Biochemist: The target is a bacterial thiamine-binding protein domain-containing protein: MIEVEVAITPIGTGSTSTSDFIAESEKVLKKYPNLNHKLTAMATEIEGSDLNEVFEAIKEMHLSQFKKGAKRIDTTIVIDDRRDKNTNLSEMVESVFKKM

The starting minibinder is: SLTIRIDDDLELREEGEDGLDGVPALLTVIDENGNVLMEDNVTINDAFTMAEIFAALDEARSQEERDAVVEKYRDDMLKHLEFFAPYLNQ

Computed backbone of the complex, before any changes:
Amino acid sequence: MIEVEVAITPIGTGSTSTSDFIAESEKVLKKYPNLNHKLTAMATEIEGSDLNEVFEAIKEMHLSQFKKGAKRIDTTIVIDDRRDKNTNLSEMVESVFKKM
Amino acid sequence: SLTIRIDDDLELREEGEDGLDGVPALLTVIDENGNVLMEDNVTINDAFTMAEIFAALDEARSQEERDAVVEKYRDDMLKHLEFFAPYLNQ
């Protein structure tokens, strides 16, 4: 299972409330029943076995903010290896850089 | 961890651009202590492809599996040698 955290911050929204933008993102996630998701105070946690499906969901969540009236969107995606603890993406890249 | 950051401003988009193709993203690799190991501006689609490559390399359990990942993604890895040089031509 691959776990990502995504924070999507709509900017330039005028009078539209923050909760409307969050609700729109959650509507998008309902279209992806194979993905586990949890809204937290700081981000949305998305978990799935197919990273392409996770990224498709994030792209749609990001673009939906424009439909609700955002003028600028700041999206941060953090990919953390929460599976078996033997190896993760950071360790592989760290190994490469230490040899340089 | 791998971080992708997108700052997407409608005023900077070309008219009629509805997707994320060509939108710039900042790809950052951070070690477990918070140190930035590598950072580069790429397109968002390239950032997603690079994340997929690293995930596939992490799942590989044999040299045959690693070689298959390299064969599948060789052109993408060559485009971003600063991230992938140790896995190429090995």

Structural biologist: All structures and effects on binding here come from computation, not measurement.

Biochemist: What does Asp8Tyr do? The binder's Asp8 hydrogen-bonds to target His62 and touches Phe66.

Structural biologist: Predicted affinity rises, so this variant becomes the template for further edits. The pose shifts, and Tyr8 loses target His62 but keeps Phe66 and a backbone bond to Ile73. Removing a charge beside an aromatic ring may help.

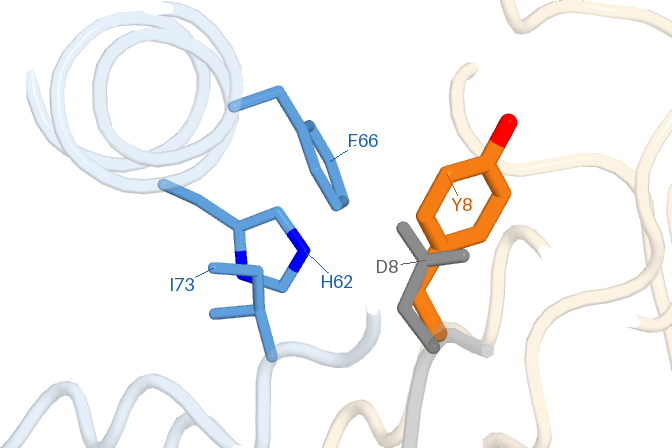
Asp8Tyr, old side chain gray and new orange, with target His62, Phe66 and Ile73 in blue. The close-ups each come from a single predicted structure, whose polar contacts are dashed; some don't hold up in repeat predictions, and the text doesn't count them.

Biochemist: And Ile6Val with Phe48Leu? Ile6 pairs with target Thr75's backbone, while helical Phe48 rests against target Ile58, Lys59 and His62.

Structural biologist: This variant is predicted to bind more weakly. Val6 keeps the pairing, but Leu48 reaches only target Lys59. Lost packing is plausible, though either edit could be responsible.

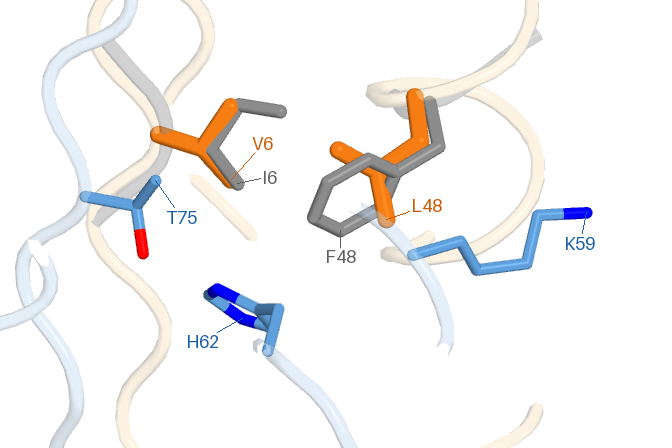
Phe48Leu and Ile6Val with target Lys59, His62 and Thr75.

Biochemist: What about Asp7Tyr and Glu52Asn? Asp7 salt-bridges target Arg72, and Glu52 contacts target Leu51, Asn52 and Phe55.

Structural biologist: Predicted affinity holds level, so the template stays. Tyr7 trades the bridge for packing against target Asp74, perhaps an even exchange. The new asparagine retains target Asn52 and Phe55.

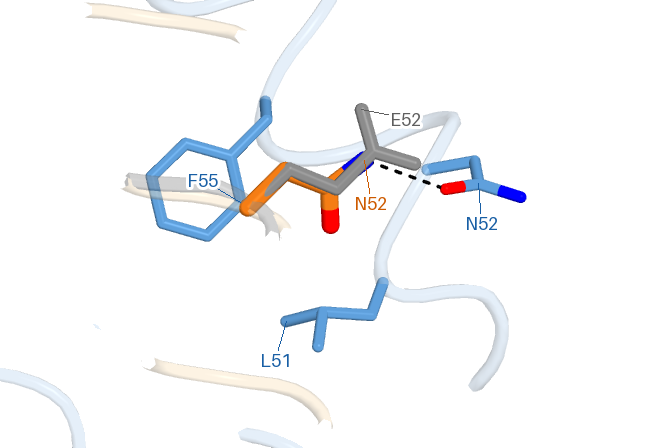
Glu52Asn with target Leu51, Asn52 and Phe55.

Biochemist: Asp21Glu changes a loop residue with no lasting target contact. Does it matter?

Structural biologist: The modelled interaction is essentially unchanged. Glutamate preserves the charge and finds no steady partner either.

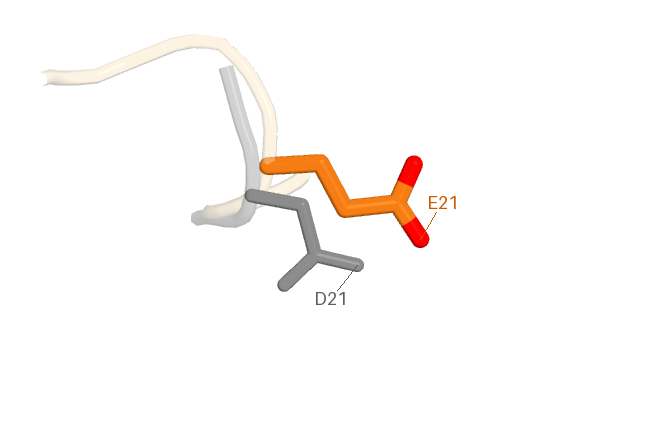
Asp21Glu, with no target residue near enough to draw.

Biochemist: How do Tyr8Ser and Leu10Phe fare? Both old residues touch target Phe66.

Structural biologist: They bring a predicted gain, and both enter the template. Each still touches Phe66, Ser8 hydrogen-bonds to target His62, and binder Ile44 now meets target Leu63 and Phe66. Serine may allow a closer fit, but its contribution isn't isolated.

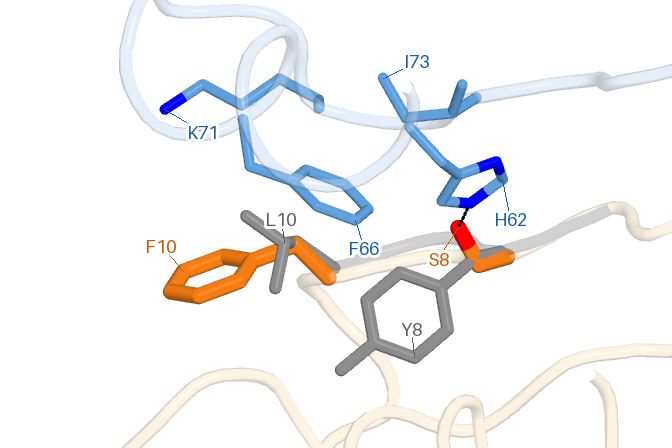
Tyr8Ser and Leu10Phe with target His62, Phe66, Lys71 and Ile73.

Biochemist: And Ala56Val, where the binder's first helix grazes target Leu51?

Structural biologist: Predicted affinity hardly moves, so alanine stays. Val56 packs against Leu51, but binder Glu52 and Ala55 let go of it, possibly cancelling the benefit.

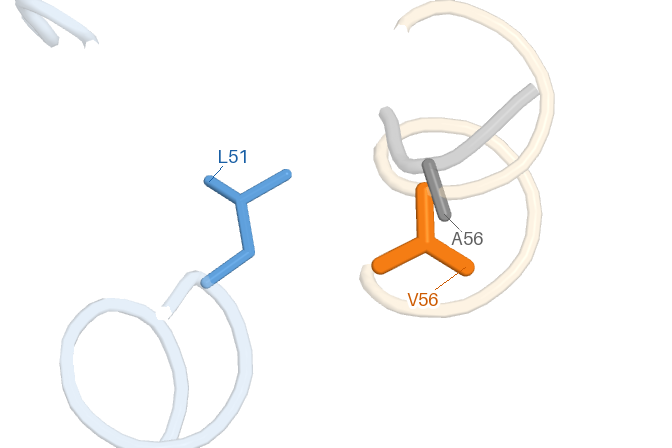
Ala56Val with target Leu51.

Biochemist: What of Phe10Leu with Arg61Trp, both in loops? Phe10 touches target Phe66, and Arg61 salt-bridges target Asp81 and Asp84, close to Arg83.

Structural biologist: The modelled interaction gets stronger, and the template takes both. Leu10 packs against target Phe66 and Lys71, and Trp61 against target Arg83. Replacing charge repulsion with an aromatic contact may outweigh the lost bridges, although leucine could contribute too.

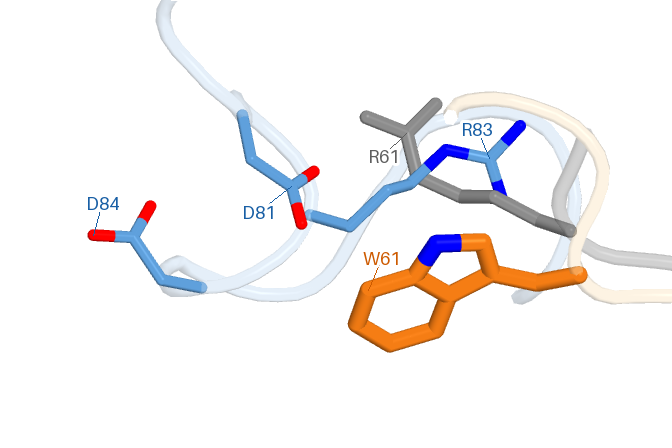
Arg61Trp with target Asp81, Arg83 and Asp84.

Biochemist: Helical Asp58 only brushes target Asp81. What happens with Asp58Trp?

Structural biologist: Predicted affinity falls. Trp58 finds no stable contact, and binder Leu2 and Ile4 lose their packing against target Ile79, suggesting that the bulk disturbs the nearby fit.

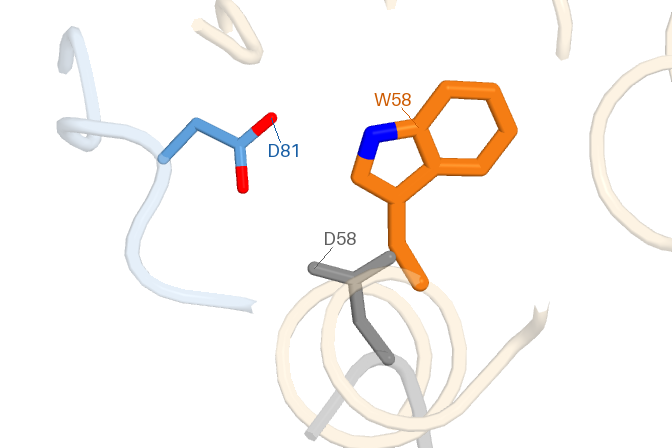
Asp58Trp with target Asp81.

Biochemist: And Ser1Asp with Ser8Ile? Ser1 skims target Val78 and Ile79, while Ser8 hydrogen-bonds to target His62.

Structural biologist: That is a predicted loss. Asp1 contacts target Val78 and Asp81's backbone but sits near negatively charged Asp80. Ile8 touches His62 without the hydrogen bond. Repulsion or the missing bond could explain it.

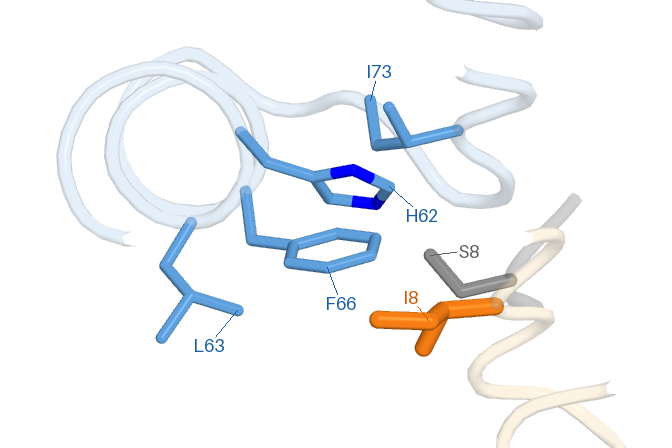
Ser8Ile with target His62, Leu63, Phe66 and Ile73.

Biochemist: What about Arg5Ala and Ile6Tyr in the first strand? Arg5 salt-bridges target Asp74, and Ile6 touches target His62.

Structural biologist: Predicted affinity falls sharply. The bridge disappears, while Tyr6 lies against target His62, Thr75 and Ile77. The lost charge pair may be costly, or the ring may crowd the paired strands.

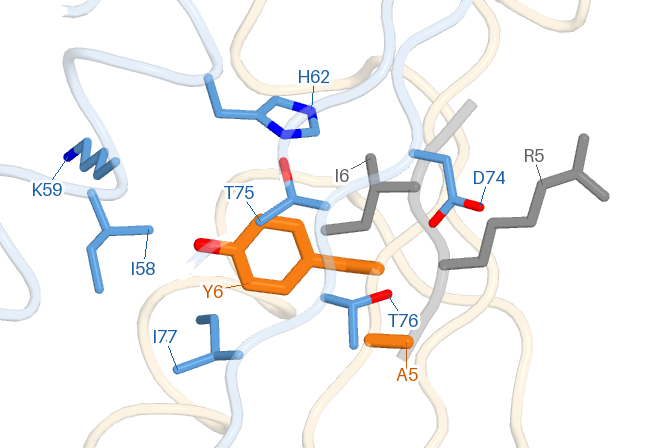
Ile6Tyr and Arg5Ala with target His62, Asp74, Thr75 and Ile77.

Biochemist: Ile6Leu and Ser8Glu both alter residues contacting target His62. What follows?

Structural biologist: The modelled interaction gets much weaker. Leu6 loses that contact, though Glu8 keeps a hydrogen bond to it. Isoleucine's shape may matter, and a charge beside target Phe66 may again be unfavorable.

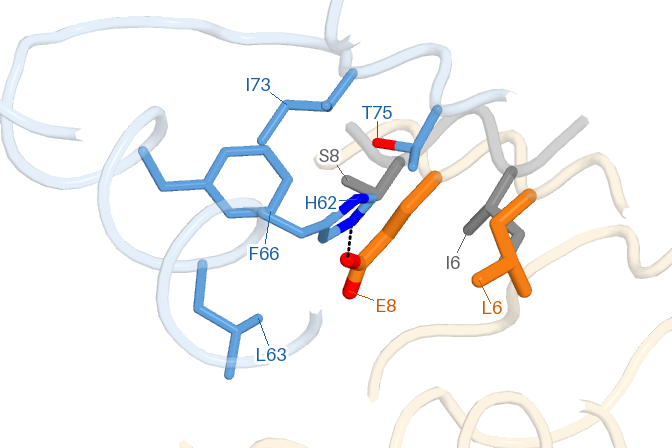
Ser8Glu and Ile6Leu with target His62, Phe66, Ile73 and Thr75.

Biochemist: Glu65, in the second helix, salt-bridges target Arg83. How does Glu65Trp do?

Structural biologist: It is predicted to bind far more weakly. The pose shifts and Trp65 lies against target Leu89 instead, suggesting that the bridge helps hold the binder in position.

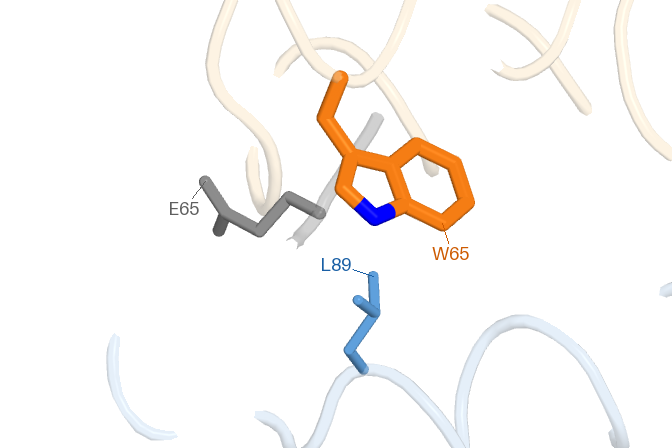
Glu65Trp with target Leu89.

Biochemist: And Ser8Ala with Glu59Gln? Ser8 bonds to target His62, and Glu59 has a backbone hydrogen bond to target Arg83.

Structural biologist: Predicted binding is about the same, so neither is kept. Ala8 loses the His62 bond but still touches target Phe66, while Gln59 bonds to target Asp80's backbone. Serine's hydroxyl seems dispensable, unless glutamine compensates.

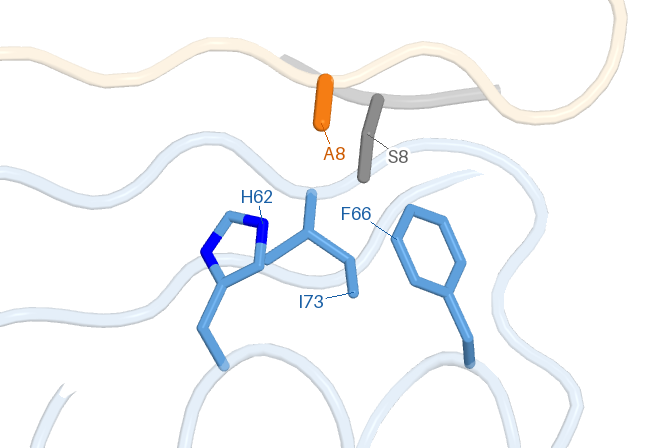
Ser8Ala with target His62, Phe66 and Ile73.

Biochemist: What if Glu52Asn comes with Asp58Lys? Glu52 meets target Leu51, Asn52 and Phe55, and Asp58 scarcely reaches target Asp81.

Structural biologist: There is no clear predicted change, and the template stands. Asparagine again keeps target Asn52 and Phe55, which may suffice, and Lys58 has no steady partner. Binder Glu65 loses its bridge here too, so that loss alone may not explain Glu65Trp.

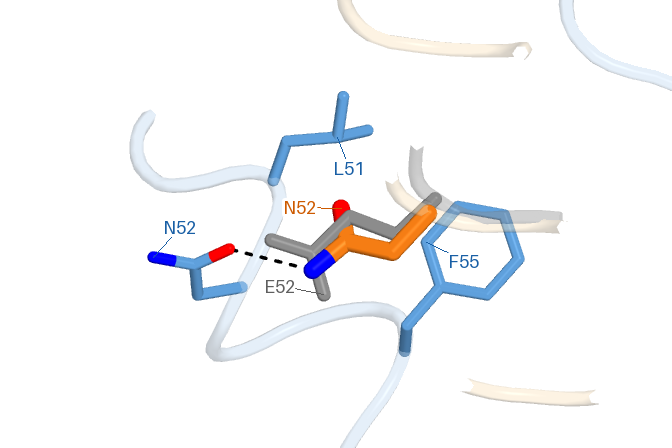
Glu52Asn with target Leu51, Asn52 and Phe55.

Biochemist: How about Ile44Trp and Ala51Trp in the first helix? Ile44 touches target Leu63 and Phe66, and Ala51 touches target Phe55.

Structural biologist: The predicted loss is large. Trp44 contacts target Lys59, His62 and Leu63, and Trp51 target Phe55, Ile58 and Ile77. Binder Ile4, Leu20 and Asp21 all lose contacts, so the rings probably displace their neighbors.

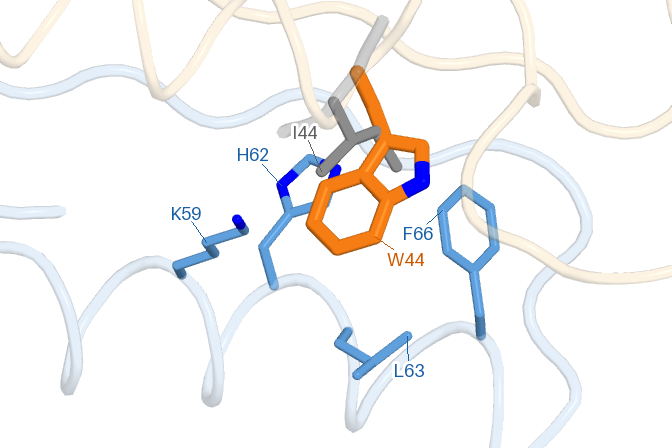
Ile44Trp with target Lys59, His62, Leu63 and Phe66.

Biochemist: And Ser8Phe with Val23Trp? Ser8 contacts target His62 and Phe66, and the binder's loop residue Val23 just grazes the latter.

Structural biologist: Predicted affinity falls steeply. Phe8 keeps Phe66 but loses the His62 bond, Trp23 makes no lasting contact, and binder Ile44 comes away from Phe66. Crowding is possible, but tyrosine was accommodated at position 8, so ring size alone doesn't explain it.

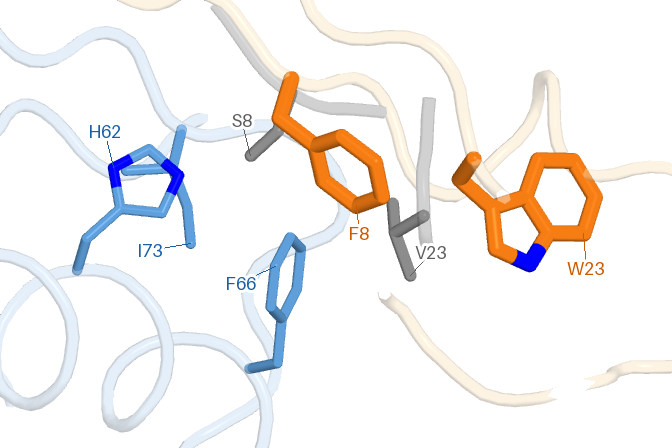
Ser8Phe and Val23Trp with target His62, Phe66 and Ile73.

Biochemist: What do Leu10Asp and Ala51Tyr do? Leu10 rests against target Phe66 and Lys71, and Ala51 against target Phe55.

Structural biologist: The modelled interaction becomes far weaker. Asp10 keeps its backbone bond to Lys71 but loses the packing there. Tyr51 contacts target Phe55, Ile77 and Ile79, while binder Ile4 loses Phe55 and Ile79. Charge beside Phe66, crowding at position 51, or both may be responsible.

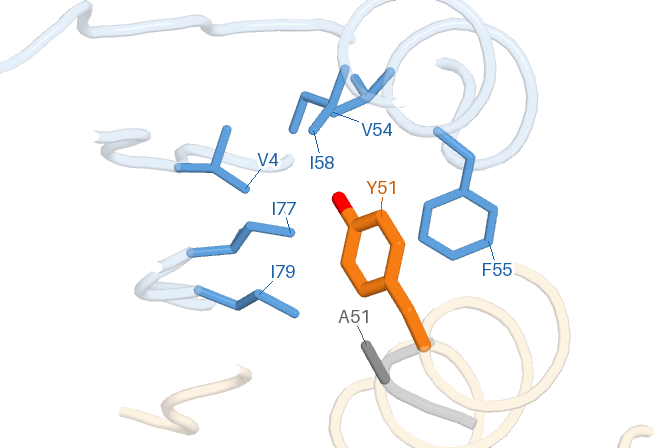
Ala51Tyr with target Phe55, Ile58, Ile77 and Ile79.

Biochemist: Which variant is best overall?

Structural biologist: The template carrying Asp8Ser and Arg61Trp relative to the start, with position 10 back to leucine. It is predicted to bind far more tightly than the starting design: SLTIRIDSDLELREEGEDGLDGVPALLTVIDENGNVLMEDNVTINDAFTMAEIFAALDEAWSQEERDAVVEKYRDDMLKHLEFFAPYLNQ

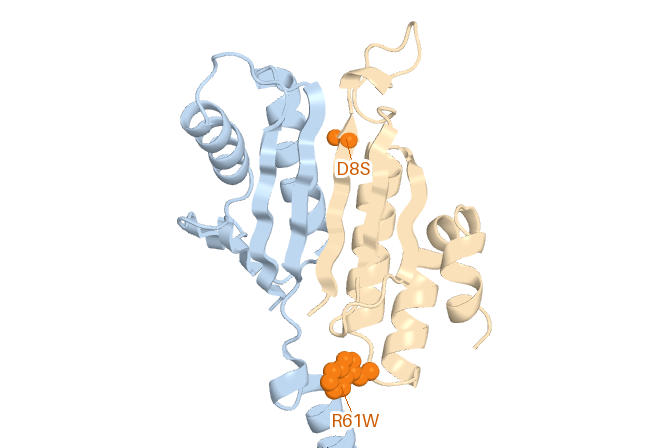
The final complex, target pale blue and binder pale orange, with side chains that differ from the start as orange spheres.

Biochemist: So what does this target want from a binder?

Structural biologist: The predictions favor a strand whose positions 2, 4, 6, 8 and 10 form backbone bonds with target Ile79, Ile77, Thr75, Ile73 and Lys71. Along it, they favor Arg5 opposite target Asp74, isoleucine at 6, a small uncharged serine or alanine at 8, and a hydrophobic residue at 10.

Beside that strand, binder Leu20, Ile44, Phe48 and a small Ala51 cover the target helix from Phe55 to Lys67, while an aromatic Trp61 and an acidic Glu65 meet target Arg83.

The predictions disfavor acids at binder positions 8 and 10, and large rings at 6, 44, 51, 58 and 65, though much of that evidence comes from paired edits. Added bulk tends to bring a predicted loss when it costs neighboring residues their packing.